Designing an antibody against an Actinomycetota nucleotidyltransferase

A tryptophan in a loop of the target, a nucleotidyltransferase from Actinomycetota, meets both chains of our starting antibody Fv. Every structure and binding outcome here is computed by a prediction model rather than measured.

Target sequence: MADIERVYRQIAQIAEKEGAQRVILFGSRARGTNLPKSDIDIAVEGCPHPEAFEDAVQNDLWSLLMVDVVNLDETVSPALRAEIERDGRVLYEKAR

Starting antibody: VH: QVQLQQSGPELEKPGASVKISCKASGYTFTDYYMNWVKQSHGKSLEWIGLIDPDNGRSSYNQKFRGKATLTVDKSSSTAYMDLLSLTSEDSAVYFCARSSYYDEEHWYWGSGTPVTVSS VL: DIELTQSPAIMSASPGEKVTMTCSASSSIDYMHWYQQKSGTSPKRWIYDTSKLVSGVPGRFSGSGSGNSYSLTISSVEAEDDATYYCQQNQLRPLTFGSGTKVEIK

The two are predicted to dock like this:
């Protein structure tokens, strides 16, 4: 039985530690069309050090699934922004 | 009926290398991670690392980088750990253990491989 | 690394006694897992997700805790409970274990 939700909580923990404002799951996992070993596609917003965040989510999760990180503070194609808006599920949002 | 059959005891001299095997049966080898764990006499368990047999991707405890190398052979459903440049500090029992990120209830452990390093 | 500190290192109990052991984490975590290991054997997963018993584990065992502090309790020990118990976290890599609590049944 797969429980990917724990990996998402670990990503949220890393996001809080790294000072990100928001992390959004997108792609096949957000749509529910993923295979069991599909990559985890996430978008990060408002992260002071996005390369450190990317390194942490790739190396510190106990799972070996690949995590693909899109930085929303950089130029992102309109098609990709639309996909994230359409399908996205918020994994982490900084409390006010 | 999950079984992890480990290779037998090793007696080695300092500076040698050893390769420990862990043959899996009773389940689909590529569906689960294989962990390796060290237990020194009278001491706690130390996680060495894990490998995904499906693609060979691995992760190591930083403490064991350069000491241990994890590999798999999918055709024989066997995981391997190489220990390099042995010292007396490497004397321990080494376990393989099957796990996954999606099943916290079921970890299955091999019987353990004792390694003794003596001068 | 998340360090786990178990207490006590060794304890003795008579059949029927209640025993409790603790595991402290150096950083807050969401779940603690526990193993039982008898002399000369491999560790067995015993309690997972803090309080859930692995199938086949007797109901006299329980786990509790949150954040930095976790415990394993045996409500009424039996001779077969003579073993070493280890806590373990997999919140973040590297996975780590406590140093163990050895329970000796008289």
């Amino acid at each position: 039985m797969a429980d990917i939700e724990r990996v998402y909580r670990q990503i949220a923990q890393i996001a809080e530690k790294e000072g990100a404002q928001r992390v959004i799951l997108f792609g096949s996992r957000a749509r529910g069309t993923n295979l069991p070993k599909s990559d985890i596609d996430i978008a990060v917003e408002g992260c002071p050090h996005p390369e450190a965040f990317e390194d942490a989510v790739q190396n510190d999760l106990w799972s070996l699934l690949m995590v693909d990180v899109v930085n929303l503070d950089e130029t992102v194609s309109p098609a990709l922004r639309a996909e994230i808006e359409r399908d996205g599920r918020v994994l982490y949002e900084k409390a006010r | 009926q999950v079984q992890l059959q480990q290779s037998g005891p090793e007696l080695e001299k300092p500076g040698a290398s050893v390769k420990i095997s862990c043959k899996a049966s009773g389940y689909t080898f590529t569906d689960y991670y294989m962990n390796w764990v060290k237990q020194s006499h009278g001491k706690s368990l130390e996680w060495i690392g894990l490998i995904d047999p499906d693609n060979g991707r691995s992760s190591y405890n930083q403490k064991f980088r350069g000491k241990a190398t994890l590999t798999v052979d999918k055709s024989s459903s066997t995981a391997y750990m190489d220990l390099l440049s042995l010292t007396s500090e490497d004397s321990a029992v080494y376990f393989c253990a099957r796990s996954s990120y999606y099943d916290e209830e079921h970890w299955y452990w091999g019987s353990g491989t004792p390694v003794t390093v003596s001068s | 690394d998340i360090e786990l500190t178990q207490s006590p290192a060794i304890m003795s109990a008579s059949p029927g006694e209640k025993v409790t052991m603790t595991c402290s984490a150096s950083s807050s975590i969401d779940y603690m897992h526990w193993y039982q290991q008898k002399s000369g054997t491999s560790p067995k997963r015993w309690i997972y997700d803090t309080s859930k018993l692995v199938s086949g584990v007797p109901g006299r065992f329980s786990g509790s805790g949150s954040g930095n502090s976790y415990s394993l309790t045996i409500s009424s020990v039996e001779a077969e409970d003579d073993a070493t118990y280890y806590c373990q976290q997999n919140q973040l890599r590297p996975l780590t274990f406590g140093s163990g609590t050895k329970v000796e049944i008289k």

Numbering runs sequentially along each chain. Antibody residues are marked heavy or light, and unmarked residues are the target's.

Initially, heavy L50, heavy W107, light N90 and light L95 surround that tryptophan, W62. Heavy D52 and heavy D54 form salt bridges with K37, as light D49 does with R6. Each mutant is made from the incumbent, the best design so far, and replaces it only by ranking higher.

Do heavy Y33→H, I51→V, Y101→W and D103→G tend to improve or spoil predicted binding?

Result: They tend to spoil it. In CDR-H1, histidine keeps tyrosine's contact with S63 but loses its packing and backbone hydrogen bond at L64. In CDR-H3, tryptophan trades I4, P36, S63 and L65 for K37. The other swapped positions only graze the target, while heavy E104 ends up near the similarly charged D3. No single swap can be blamed.

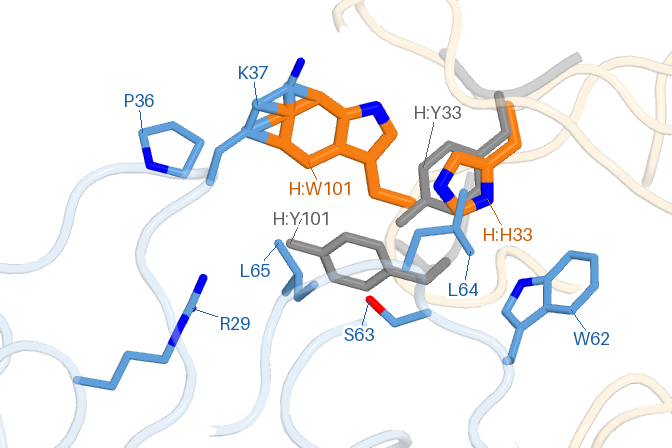
Heavy Y101→W and Y33→H near K37, S63 and L64, with old side chains gray, new ones orange and target residues blue. Each close-up shows one of several predicted models, with close polar atoms joined by dashes; the discussion ignores those that don't recur across predictions.

Is the predicted effect of heavy T30→E and light R93→Y on affinity positive, negative or null?

Result: Strongly negative, with no reliable placement of the antibody. In the incumbent, heavy T30 hydrogen-bonds to K37 through its backbone, and light R93 in CDR-L3 bonds to the backbones of Q58, N59 and L61. Tyrosine lacks arginine's spread of hydrogen-bond donors, which may contribute.

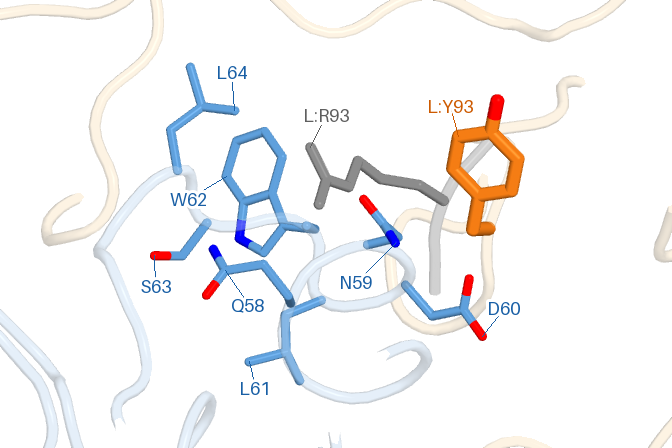
Light R93→Y laid onto the earlier pose, beside Q58 through L64.

Predict the consequence of heavy Y33→R, D54→Y, R57→M and S100→K for target engagement.

Result: Probably much weaker engagement, and the modelled complex is too uncertain to read. The swaps remove an acid paired with K37 and side chains bonded to the L64 backbone, and put lysine where serine skims W62. A more positive surface may suit the K37 region poorly.

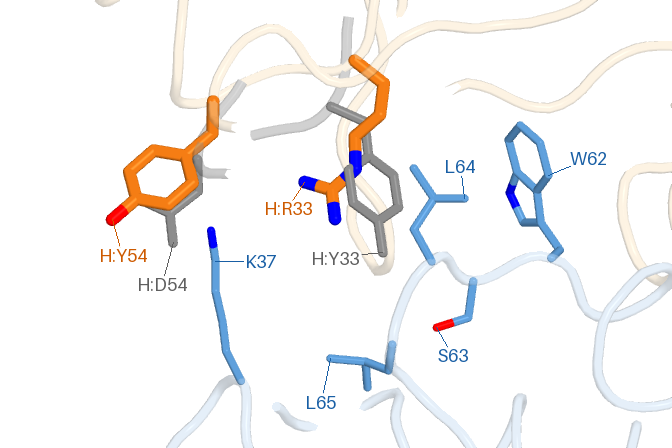
Heavy Y33→R and D54→Y, with K37, W62 and L64.

Are heavy D103→N and light Y31→H predicted to strengthen or weaken binding?

Result: Predicted to weaken it greatly, leaving no trustworthy arrangement. Heavy D103 only brushes M1, whereas light Y31 in CDR-L1 lies against R6. Histidine's smaller ring may support that arginine less well, though the lost acid could also matter.

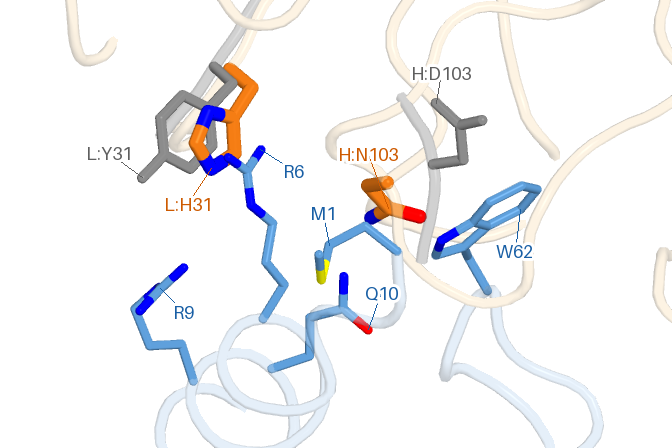
Heavy D103→N and light Y31→H laid onto the earlier pose, with M1, R6 and Q10.

Would you expect heavy S58→A and Y101→L, with light Y31→N and L95→Q, to improve or spoil binding?

Result: They are expected to spoil it. Heavy L101 keeps S63 but loses I4, P36 and L65, and light N31 scarcely reaches R6. Light Q95 still meets W62, though with a polar side chain, and heavy position 58 stays marginal. Poorer packing is a plausible shared cause.

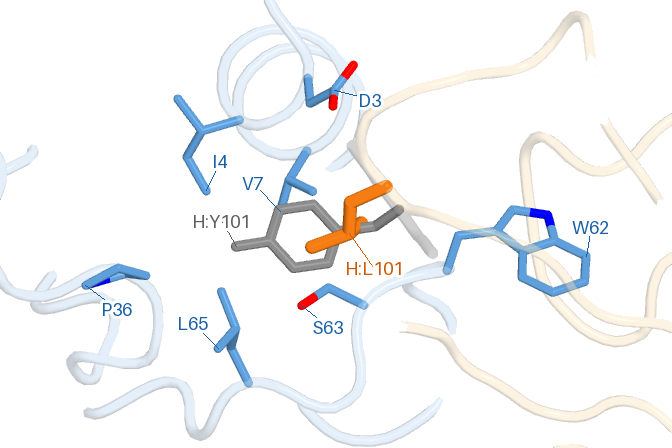
Heavy Y101→L, with I4, P36, S63 and L65.

Is the computed effect of heavy L50→I and light R93→G on affinity positive, negative or null?

Result: Negative. Isoleucine in CDR-H2 holds L64 but lets go of W62. Glycine preserves the main-chain hydrogen bond to D60, yet gives up everything arginine's side chain does along Q58 to W62. Either loss could loosen the hold on this loop.

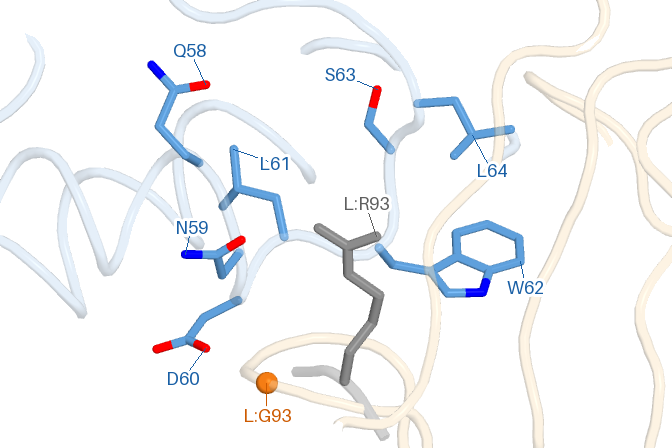
Light R93→G beside Q58 through L64.

Predict what heavy L50→M does to target engagement.

Result: Probably stronger engagement, and this mutant becomes the incumbent. Like leucine, methionine rests against both W62 and L64. Framework residue heavy W47 now meets W62 too, and heavy Y101 reaches D3. The flexible, unbranched side chain may let the tryptophan settle more snugly.

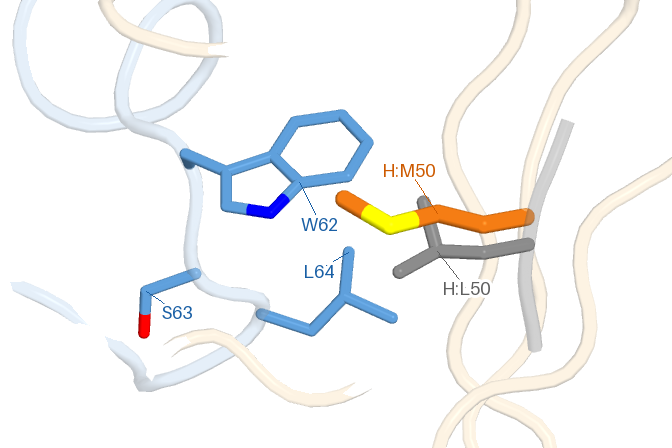
Heavy L50→M, with W62, S63 and L64.

Is the mutant with light D49→E and N90→Y predicted to bind more strongly or more weakly?

Result: Predicted to bind far more weakly. Glutamate in CDR-L2 keeps the R6 salt bridge but approaches the acidic D3. Tyrosine keeps contact with W62 and adds a hydrogen bond to R6, yet heavy W47 and heavy W107 both lose W62. Disturbing that pocket may outweigh the new bonds, including those from heavy Y33 to S63 and L65.

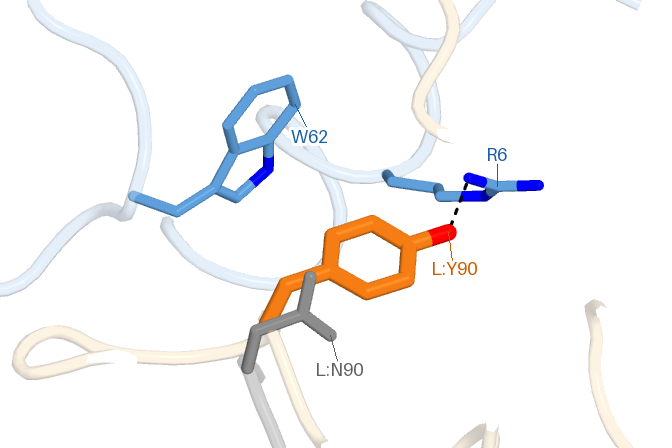
Light N90→Y, with R6 and W62.

Do heavy Y33→N and Y101→F tend to improve or spoil modelled binding?

Result: They tend to improve it, and both carry forward. Asparagine only skims L64, giving up tyrosine's packing and hydrogen bond. Phenylalanine retains D3 but drops the incumbent's contacts with V7 and S63. These losses do not explain the gain.

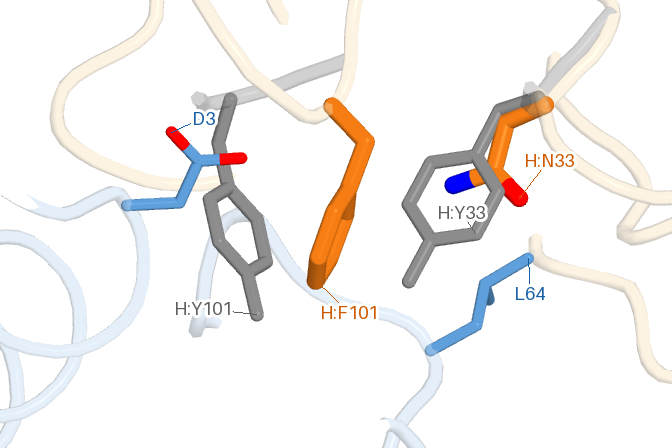
Heavy Y101→F and Y33→N near D3 and L64, with the old binder laid onto the new pose.

Is the predicted effect of heavy I51→V, D54→N and S59→D, plus light Q91→P, positive, negative or null?

Result: Strongly negative, and no dependable complex emerges. Heavy positions 51 and 59 lie at the fringe of L64 in the incumbent, while heavy D54 pairs with K37 and light Q91 bonds to Q10 and Q13. Neutralizing the acid could hurt, as could constraining CDR-L3 with proline.

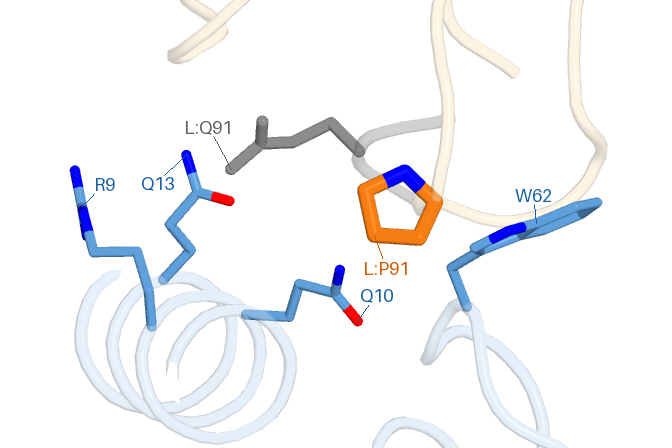
Light Q91→P laid onto the earlier pose, with R9, Q10 and Q13.

Predict how heavy S99→E and E105→K, with light Q91→N and L92→F, affect engagement.

Result: Probably stronger engagement, giving a new incumbent. Light F92 extends leucine's coverage of Q10 and D60 to Q13 and I14. Light N91 keeps the backbone bond to Q10 but releases Q13, which now bonds to light D30. Heavy E99 just reaches W62, heavy K105 makes no lasting contact, and heavy F101 leaves D3. The broad ring against the helix may help, but its contribution is not isolated.

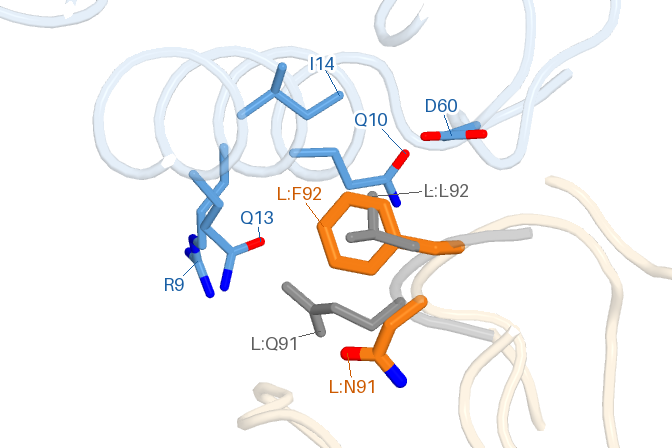
Light L92→F and Q91→N, with Q10, Q13, I14 and D60.

Are light N91→D and R93→K predicted to strengthen or weaken binding?

Result: Predicted to weaken it. Aspartate preserves the backbone bond to Q10, though light D30 loses Q13. Lysine stays against the loop but exchanges arginine's bonds to the Q58, N59 and L61 backbones for bonding at S63. Positive charge alone may be insufficient here.

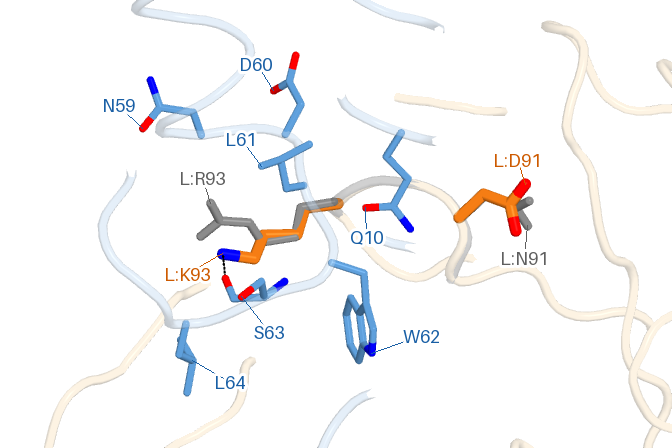
Light R93→K and N91→D, with Q10 and N59 through L64.

Would you expect heavy D31→Y and light N90→M to improve or spoil binding?

Result: They are expected to spoil it badly, and the antibody's position becomes uncertain. Heavy D31 hardly contacts M1, while light N90 lines the W62 pocket. As with the earlier tyrosine, a larger residue there may fit poorly, although neither swap is tested alone.

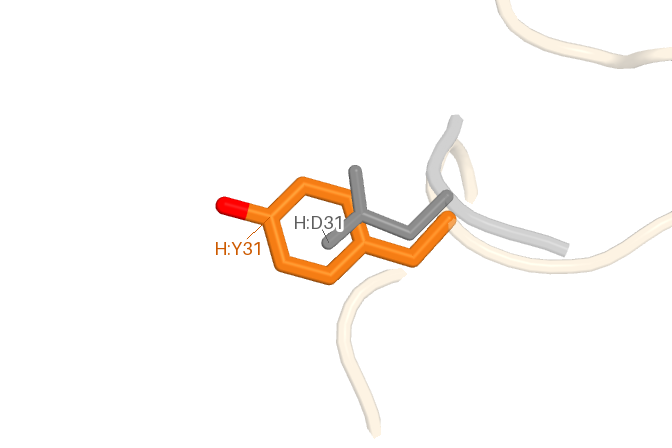
Heavy D31→Y laid onto the earlier pose, with no target residue close enough to draw.

Is the modelled effect of heavy E99→Y on affinity positive, negative or null?

Result: Strongly negative. Both side chains merely graze W62 from CDR-H3, and heavy F101 even regains D3. Charge or bulk might matter, but the contacts leave the drop unexplained.

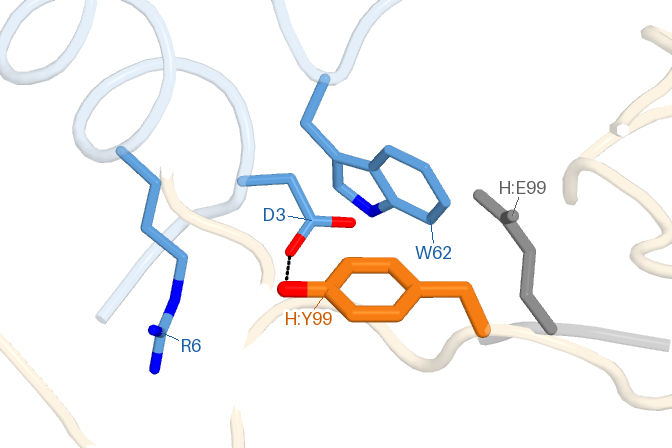
Heavy E99→Y, with D3, R6 and W62.

Predict the consequence of light D30→K for engagement.

Result: Probably much weaker engagement. The CDR-L1 aspartate forms a salt bridge with R9 and a hydrogen bond with Q13. Lysine lies against both but makes neither bond, suggesting that this basic stretch of helix prefers an acidic partner.

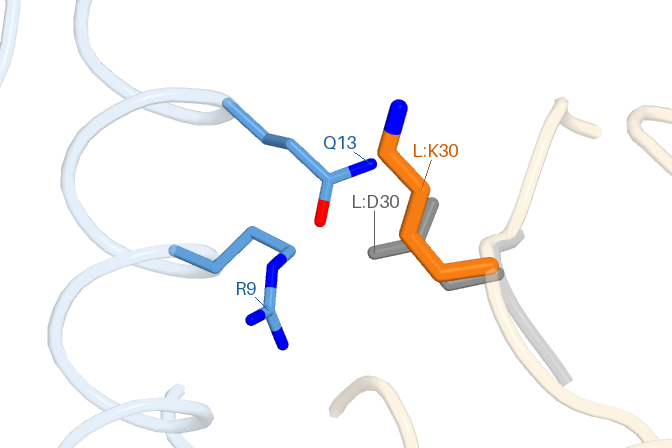
Light D30→K, with R9 and Q13.

Is light Y31→G predicted to strengthen or weaken binding?

Result: Predicted to weaken it greatly. Glycine offers R6 no surface to lean on, and light D30 loses its bond to Q13. New contacts with W62 and R6 elsewhere apparently cannot compensate. A need for tyrosine's broad ring would also fit the earlier histidine and asparagine mutants.

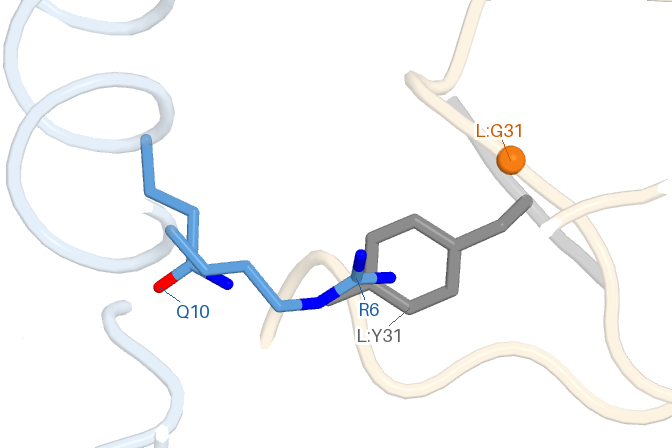
Light Y31→G, with R6 and Q10.

The best design overall carries heavy Y33→N, L50→M, S99→E, Y101→F and E105→K, with light Q91→N and L92→F. It ranks far above the start, and its interface is predicted with confidence.

Final antibody: VH: QVQLQQSGPELEKPGASVKISCKASGYTFTDYNMNWVKQSHGKSLEWIGMIDPDNGRSSYNQKFRGKATLTVDKSSSTAYMDLLSLTSEDSAVYFCARESFYDEKHWYWGSGTPVTVSS VL: DIELTQSPAIMSASPGEKVTMTCSASSSIDYMHWYQQKSGTSPKRWIYDTSKLVSGVPGRFSGSGSGNSYSLTISSVEAEDDATYYCQQNNFRPLTFGSGTKVEIK

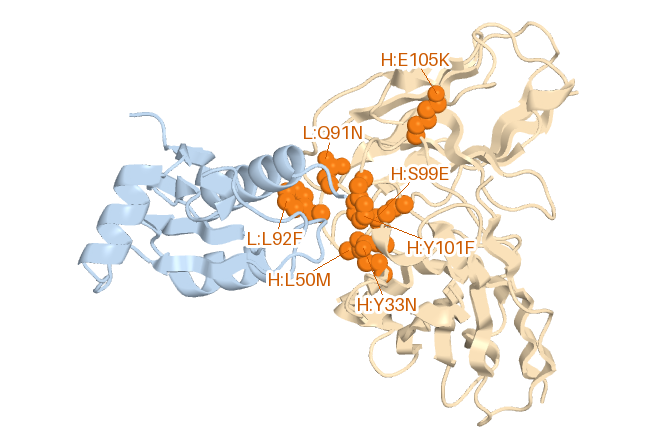
The whole final complex, with the target pale blue, the binder pale orange and changed side chains as orange spheres.

The predictions favor a largely hydrophobic enclosure for W62, built from heavy W47, heavy M50, heavy W107 and light L95, with compact light N90 alongside. Methionine at heavy 50 is the only gain shown by a lone swap. They also favor arginine at light 93 to bond with the target's backbone and tyrosine at light 31 against R6. Acids face the target's bases: light D30 at R9, light D49 at R6, and heavy D52 and heavy D54 at K37. Aromatic light F92, small heavy N33 and nonpolar heavy F101 are supported only in combination, while heavy E99 is preferred to tyrosine for unclear reasons.

The predictions argue most directly against reversing the charge at light 30, stripping the ring from light 31, or placing tyrosine at heavy 99. Combined swaps also caution against enlarging light 90, replacing light R93, or neutralizing heavy D54.